The target is a VOC family protein from Streptomyces.

Target sequence: MVAGMPAIPAFPDGQLQQLGYVVENLDDAVQKFKETLGVPSFYIWRDLAAGMTEKTYRGDEADFQFSCAFGYSGDIMVELIQHDSGESIFKDWLNERGPGLHHVCFLMPDGGHFTDAVQAMADRGHPVAMSGRAGDARFSYADTVDLFGVYTELAYGPPEFLAAFDKIKSGDS

Starting minibinder sequence: SREELLDTFIDLVVELHGLKNILFFLEEKEEAGEATEEDKELKKEVEAAIGIVEEQAEVVSKMLDQ

Co-folded model of the target and the binder:
């Protein structure tokens, strides 16, 4: 037991923020979630990683590309991820396990809490498996697969980033 | 249409992210004492562009909320 480790900041009301799935084909997966689980709609954001910087994969500089679809089941975001190119933990997952639930995401309240949480997870034996930056937004995947069966994503987003997802959420039907 | 407004809003957020990436790079150079006079002028231009894009995004955001 590691004494004195800081708590990982949770969603503002103490709930997880997102379930992330890796899929083979984004359009097919969107239809399957809508038809099978009744997720009302998704916003498709192709080439989302094209504008990202400081991309890392298992400690090395990387140039992964991927596309996403974002939808909501109530207050929980459902993120569908299609790996497009390069090295990524999404590609690894698809090759080793097939499509499916890949991670849960916790949204940090600011950049300082994000940095502290990333370090705290690494100190607990869960190093960064993949990370990137988009403007002021940051994400980092801590490798918790042996412990929880999925990755733990830590993310930080400035107001415009959060507003984009609020508009996507408000647009579901 | 709401779909068109949402696409516009996301495009503005993407543009904002790109500008903020440039600003971050320029700020790191400045902190390291490596910023040129050209870098300092570019920083001012980027900061101004960010302000304009933020204003445009706010307008579109309000339209989406109606």

All structures and binding outcomes here are model predictions, so experiments might show something different.

## Step 1: positions 10, 20 and 21

With p.Ile10Ala + p.Lys20His + p.Asn21Leu in place, the binder is predicted to bind worse than the starting design. In its first helix, these swaps shrink a hydrophobic side chain, remove a dependable positive charge and replace an amide with a hydrocarbon. Neither design can be placed reliably on the target, so contacts cannot explain the loss. The starting design remains the parent sequence, the best design so far, on which each step builds.

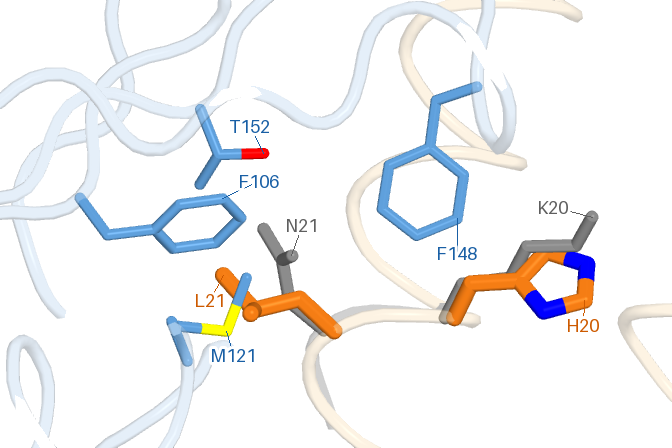
Binder swaps p.Lys20His and p.Asn21Leu, with the old binder overlaid on the new pose, showing old side chains in gray, new ones in orange and target Phe106, Met121, Phe148 and Thr152 in blue. These views use one predicted model apiece and draw its polar contacts as dashes; a bond that most other predictions lack is treated as absent in the text.

## Step 2: positions 2, 6 and 10

In this binder, p.Arg2Tyr + p.Leu6Val + p.Ile10Tyr reduces predicted binding. The first helix gains two aromatic rings and a valine, which generally suits helices less than leucine does. The binding geometry is still uncertain, and no single swap can be blamed. The parent sequence stays.

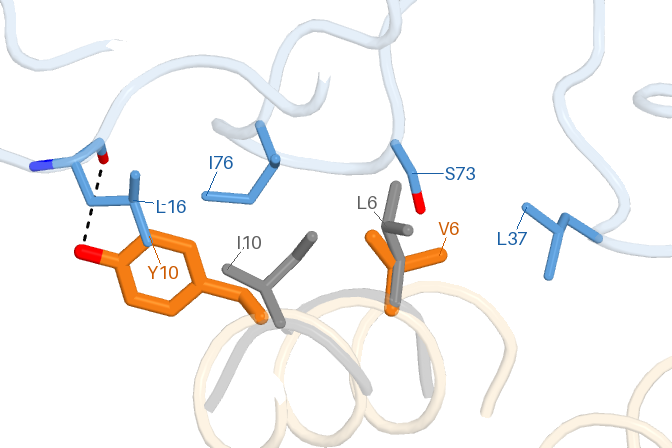
Binder swaps p.Leu6Val and p.Ile10Tyr with target Leu16, Leu37, Ser73 and Ile76, the old binder overlaid on the new pose.

## Step 3: positions 6 and 9

The p.Leu6Trp + p.Phe9Met variant shows poorer modelled binding than the parent sequence. Both first-helix positions stay hydrophobic, but one grows and the other loses its ring. There is no trustworthy complex to interpret, and the pair is dropped.

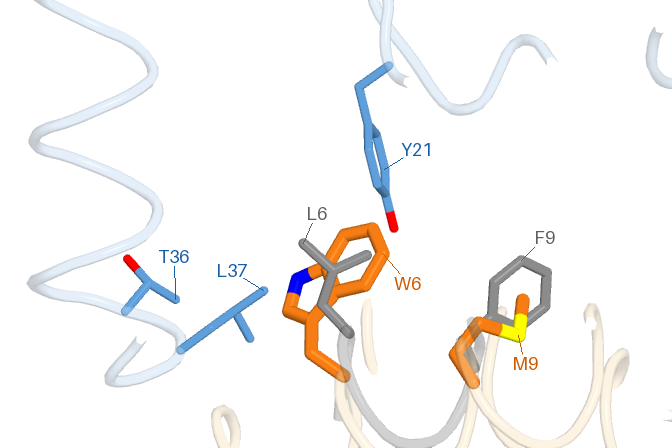
Binder swaps p.Leu6Trp and p.Phe9Met with target Tyr21, Thr36 and Leu37, the old binder overlaid on the new pose.

## Step 4: position 65

Binding is computed for p.Asp65Gln, which hurts it. The swap removes a negative charge near the end of the binder's second helix. With the binder's placement unresolved, the cause is unclear, and aspartate stays.

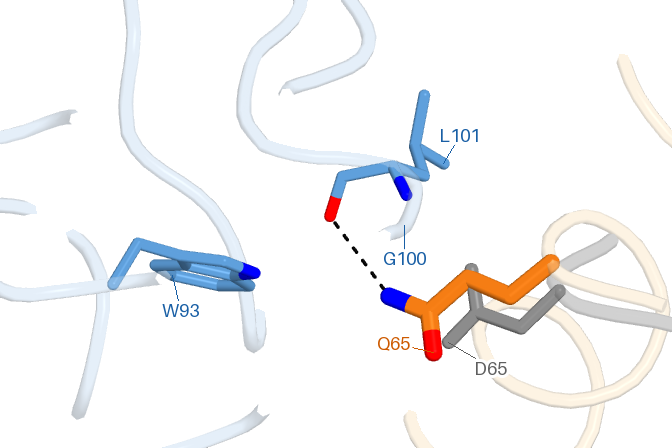
Binder swap p.Asp65Gln with target Trp93, Gly100 and Leu101, the old binder overlaid on the new pose.

## Step 5: positions 2, 17 and 64

The binder bearing p.Arg2Thr + p.His17Asn + p.Leu64Trp is predicted to perform much like the parent sequence. Smaller polar residues in the first helix and a bulky aromatic one in the second still yield no well-defined complex. Opposing effects could be cancelling here. None of the swaps is kept.

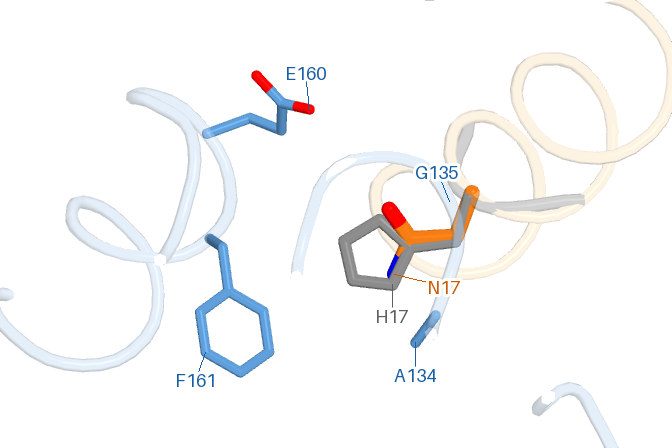
Binder swap p.His17Asn with target Ala134, Gly135, Glu160 and Phe161.

## Step 6: position 17

With p.His17Ile in place, the binder is expected to bind the target better. It now adopts a credible position, with its first-helix Ile17 resting against Ala134 on a target strand. A nonpolar side chain probably suits alanine's methyl group better than a polar one, which fits the lack of a settled complex with histidine or asparagine here. The swap enters the parent sequence.

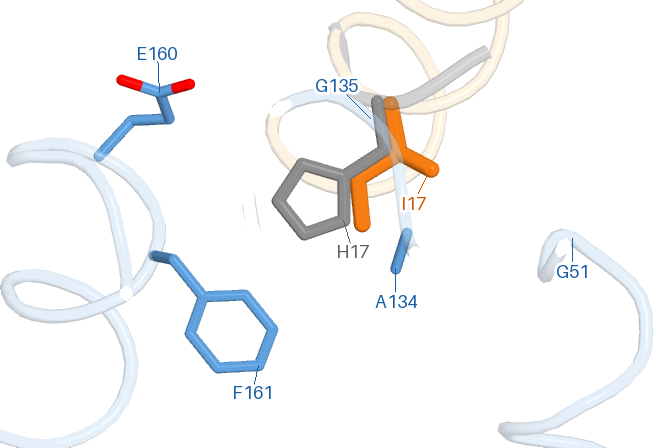
Binder swap p.His17Ile with target Gly51, Ala134, Gly135, Glu160 and Phe161.

## Step 7: position 2

In this binder, p.Arg2Tyr greatly boosts predicted binding. At the start of the first helix, binder Arg2 hydrogen-bonds to the backbone of target Lys167 and lies against target Gly171. Tyrosine preserves these interactions and also covers target Ser170, suggesting that a flat ring fits well over the small residues of this target helix.

Elsewhere, binder Val13 gains contact with target Glu160, and binder Glu28 no longer sits near the like-charged target Glu54, although binder Asn21 loses touch with target Thr53. These shifts may also matter. The swap is kept. It also appeared in step 2, a reminder that a losing combination on one parent sequence can contain a swap that helps on another.

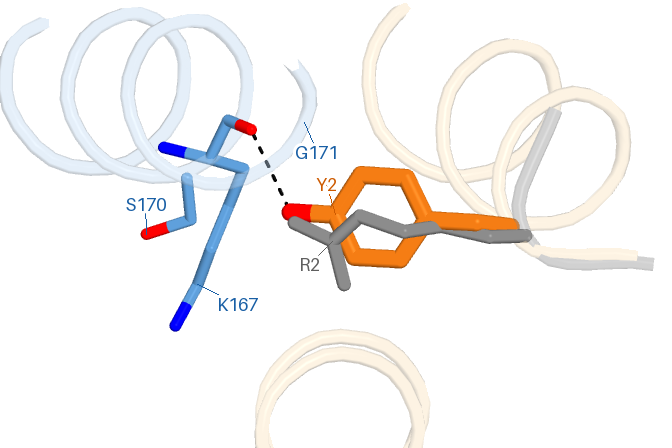
Binder swap p.Arg2Tyr with target Lys167, Ser170 and Gly171.

## Step 8: position 2

The p.Tyr2Thr variant shows far poorer modelled binding. The hydrogen bond to the target's Lys167 backbone and the packing against its Ser170 and Gly171 disappear, as does the contact between binder Val13 and target Glu160. Threonine is probably too short to span a gap that arginine and tyrosine can cross. Tyrosine stays.

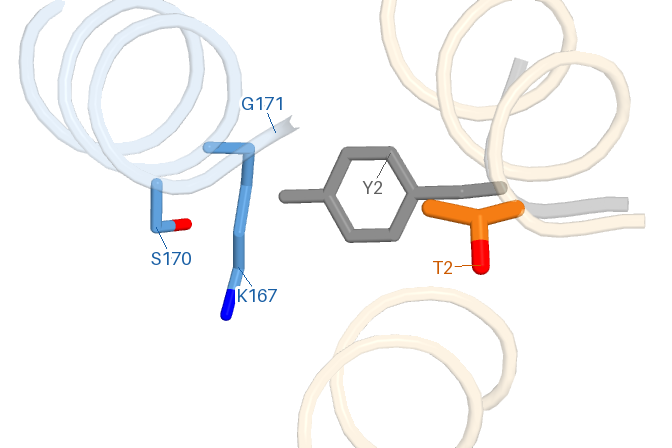
Binder swap p.Tyr2Thr with target Lys167, Ser170 and Gly171.

## Step 9: position 20

Binding is computed for p.Lys20Ile, which weakens it. Binder Lys20, in the first helix, lies along target loop residues Gly135 and Asp136 and forms salt bridges with target Asp136 and Glu160. Isoleucine retains only the glycine contact, and binder Val13 parts from target Glu160. This acidic patch appears to favor a positive partner, so the parent sequence keeps lysine.

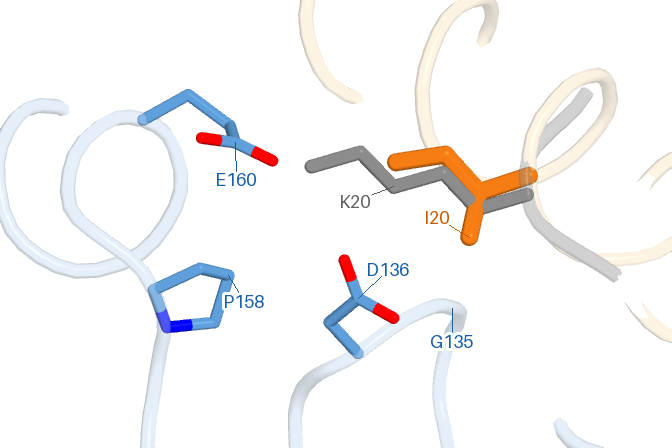
Binder swap p.Lys20Ile with target Gly135, Asp136, Pro158 and Glu160.

## Step 10: positions 14 and 65

The binder bearing p.Val14Trp + p.Asp65Trp is predicted to fall far behind the parent sequence. Beforehand, binder Val14 sits against Trp45 on a target strand, and binder Asp65 forms a salt bridge with target Lys167. Afterward, the binder can no longer be placed with confidence. Crowding at position 14 is a plausible cause, but the change at 65 could contribute. Both swaps are discarded.

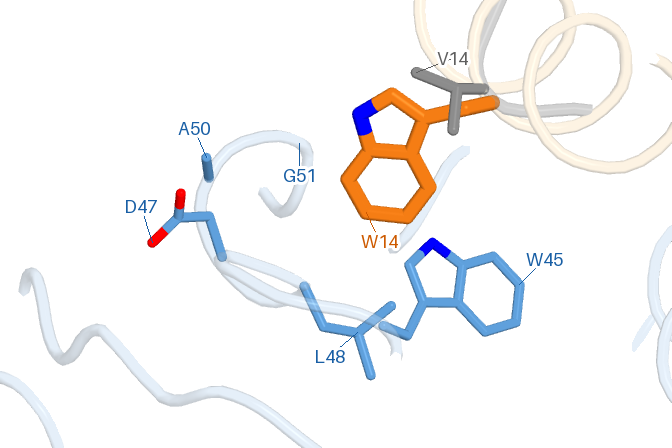
Binder swap p.Val14Trp with target Trp45, Asp47, Leu48, Ala50 and Gly51.

## Step 11: position 14

With p.Val14Leu in place, the binder is expected to bind worse. Either side chain reaches from the first helix to target Trp45, so the contacts alone do not explain the difference. The space beside that ring may simply fit compact valine better, which would also be consistent with step 10. Valine is retained.

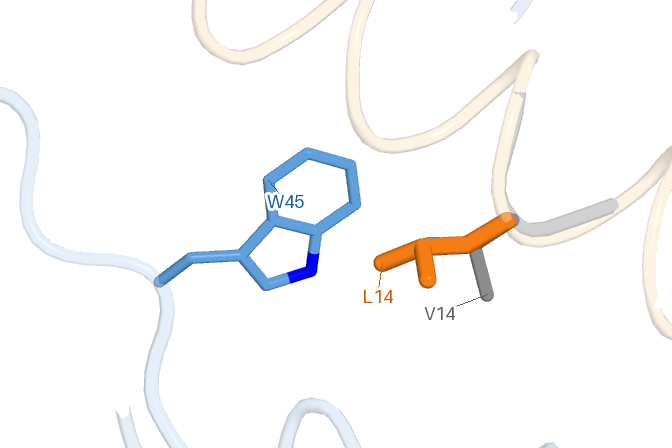
Binder swap p.Val14Leu with target Trp45.

## Step 12: position 41

In this binder, p.Glu41Ala leaves predicted binding about the same. Neither glutamate nor alanine at this second-helix position makes lasting contact with the target, which probably explains why losing the charge matters little. The parent sequence is unchanged.

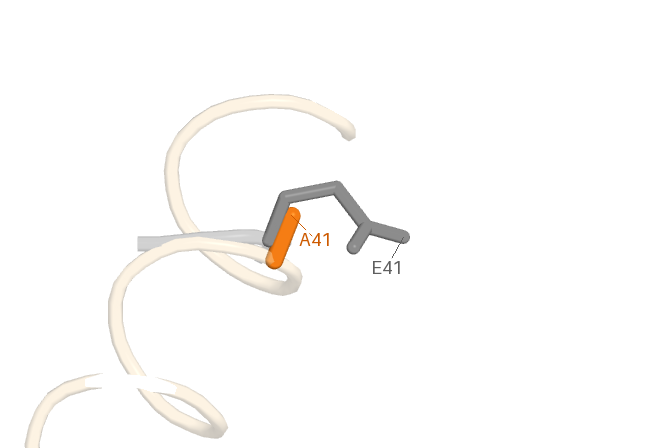
Binder swap p.Glu41Ala, with no target residue near enough to draw.

## Step 13: positions 57 and 64

The p.Ala57Met + p.Leu64Met variant shows better modelled binding. In the binder's second helix, Ala57 has no consistent target partner, whereas the longer Met57 reaches target Glu160. Binder Met64 leans on target Lys167 as leucine does, while binder Asp65 loses its salt bridge to that lysine.

Charged side chains have carbon stems that flexible methionine can lie along, so added packing may account for the gain. Neither swap is tested alone, and both are carried forward.

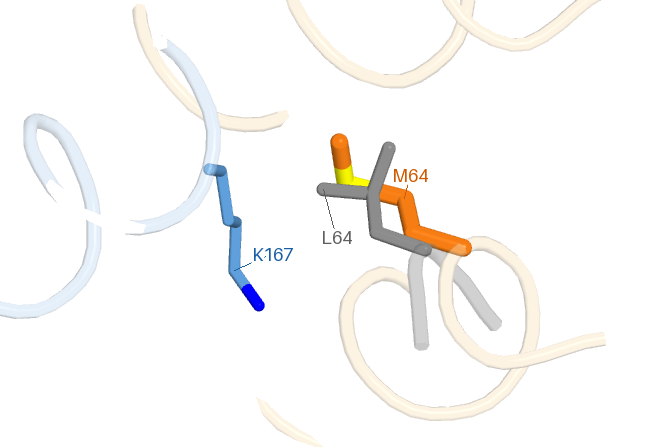
Binder swap p.Leu64Met with target Lys167.

## Step 14: positions 10, 24 and 25

Binding is computed for p.Ile10Met + p.Phe24Arg + p.Phe25Ala, which together improve it. All lie in the first helix. Binder Met10 nestles against target Tyr43, Trp45 and Ala164, the same partners as isoleucine. Binder Arg24 keeps phenylalanine's contact with target Arg133, bringing like charges close, but adds a salt bridge to Glu54 in a target loop. Binder position 25 has no stable target contact before or after.

The surroundings also adjust: binder Ile17 reaches target Trp45, and binder Asn21 regains target Thr53. Meanwhile, binder Asp7 loses its hydrogen bond to target Tyr43, and binder Val13 leaves target Phe161. The new salt bridge and packing may outweigh these costs, but the credit belongs to the whole set, which joins the parent sequence.

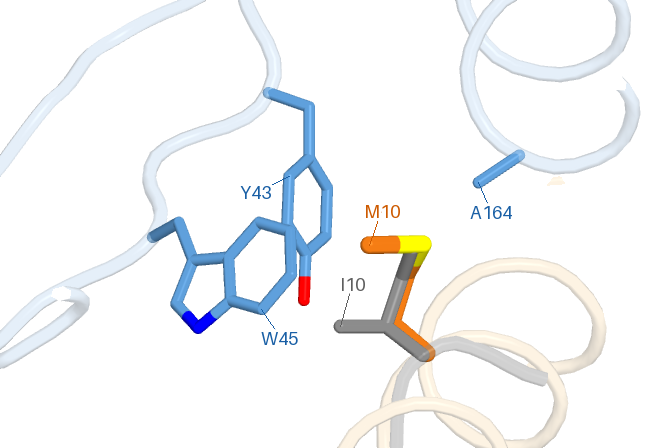
Binder swap p.Ile10Met with target Tyr43, Trp45 and Ala164.

## Step 15: position 20

The binder bearing p.Lys20Tyr is predicted to underperform the parent sequence. Like isoleucine, tyrosine touches target Gly135 but gives up the salt bridges to target Asp136 and Glu160. Binder Arg24 switches from target Glu54 to Asp136, binder Asp65 pairs again with target Lys167, and binder Met57 loses target Glu160. The new pairings apparently cannot make up for the losses, and lysine stays.

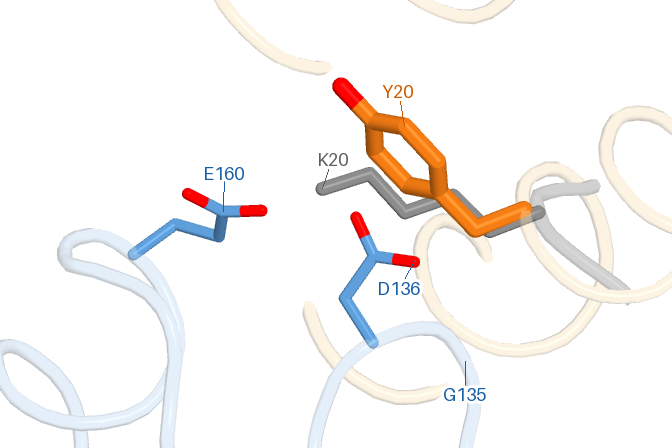
Binder swap p.Lys20Tyr with target Gly135, Asp136 and Glu160.

## Step 16: position 21

With p.Asn21Thr in place, the binder is expected to bind about as well as the parent sequence. Its first-helix Asn21 hydrogen-bonds to the backbones of target Gly51 and Gly135 and rests on target Thr53, while threonine only grazes these residues. The lost bonds may be worth little overall, since exposed polar groups can bond with water instead. The swap is not adopted.

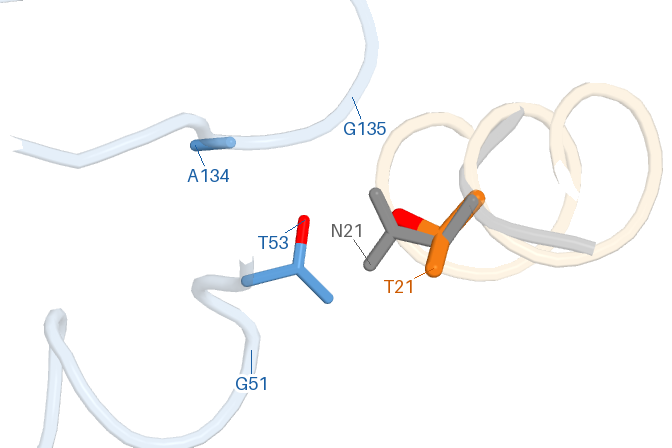
Binder swap p.Asn21Thr with target Gly51, Thr53, Ala134 and Gly135.

## The resulting design and its lessons

The best design comes from step 14 and is predicted to bind far better than the start, with a confidently modelled interface. It carries p.Arg2Tyr + p.Ile10Met + p.His17Ile + p.Phe24Arg + p.Phe25Ala + p.Ala57Met + p.Leu64Met.

Final sequence: SYEELLDTFMDLVVELIGLKNILRALEEKEEAGEATEEDKELKKEVEAAIGIVEEQMEVVSKMMDQ

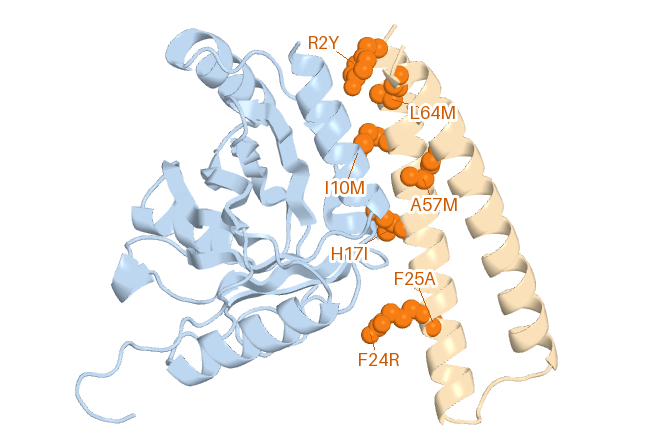
The whole final complex, with the target in pale blue, the binder in pale orange and side chains that differ from the start as orange spheres.

The predictions favor a binder whose first helix presents a hydrophobic face. Binder Leu6, Phe9, Met10, Val14 and Ile17 together cover target strand residues Tyr43, Trp45 and Ala134 and the target helix from Phe161 to Ile168. Single swaps give the clearest support for nonpolar isoleucine at binder position 17, compact valine at 14, tyrosine at 2 to reach target Lys167, Ser170 and Gly171, and positive lysine at 20 to pair with target Asp136 and Glu160. Binder Met10, Arg24 and Ala25 are supported only as a group, as are Met57 and Met64.

The predictions argue against a short side chain at binder position 2, extra bulk at 14 and an uncharged residue at 20, and they prefer isoleucine to the polar residues tried at 17. They leave more freedom at binder positions 21 and 41, where threonine and alanine, respectively, make little difference.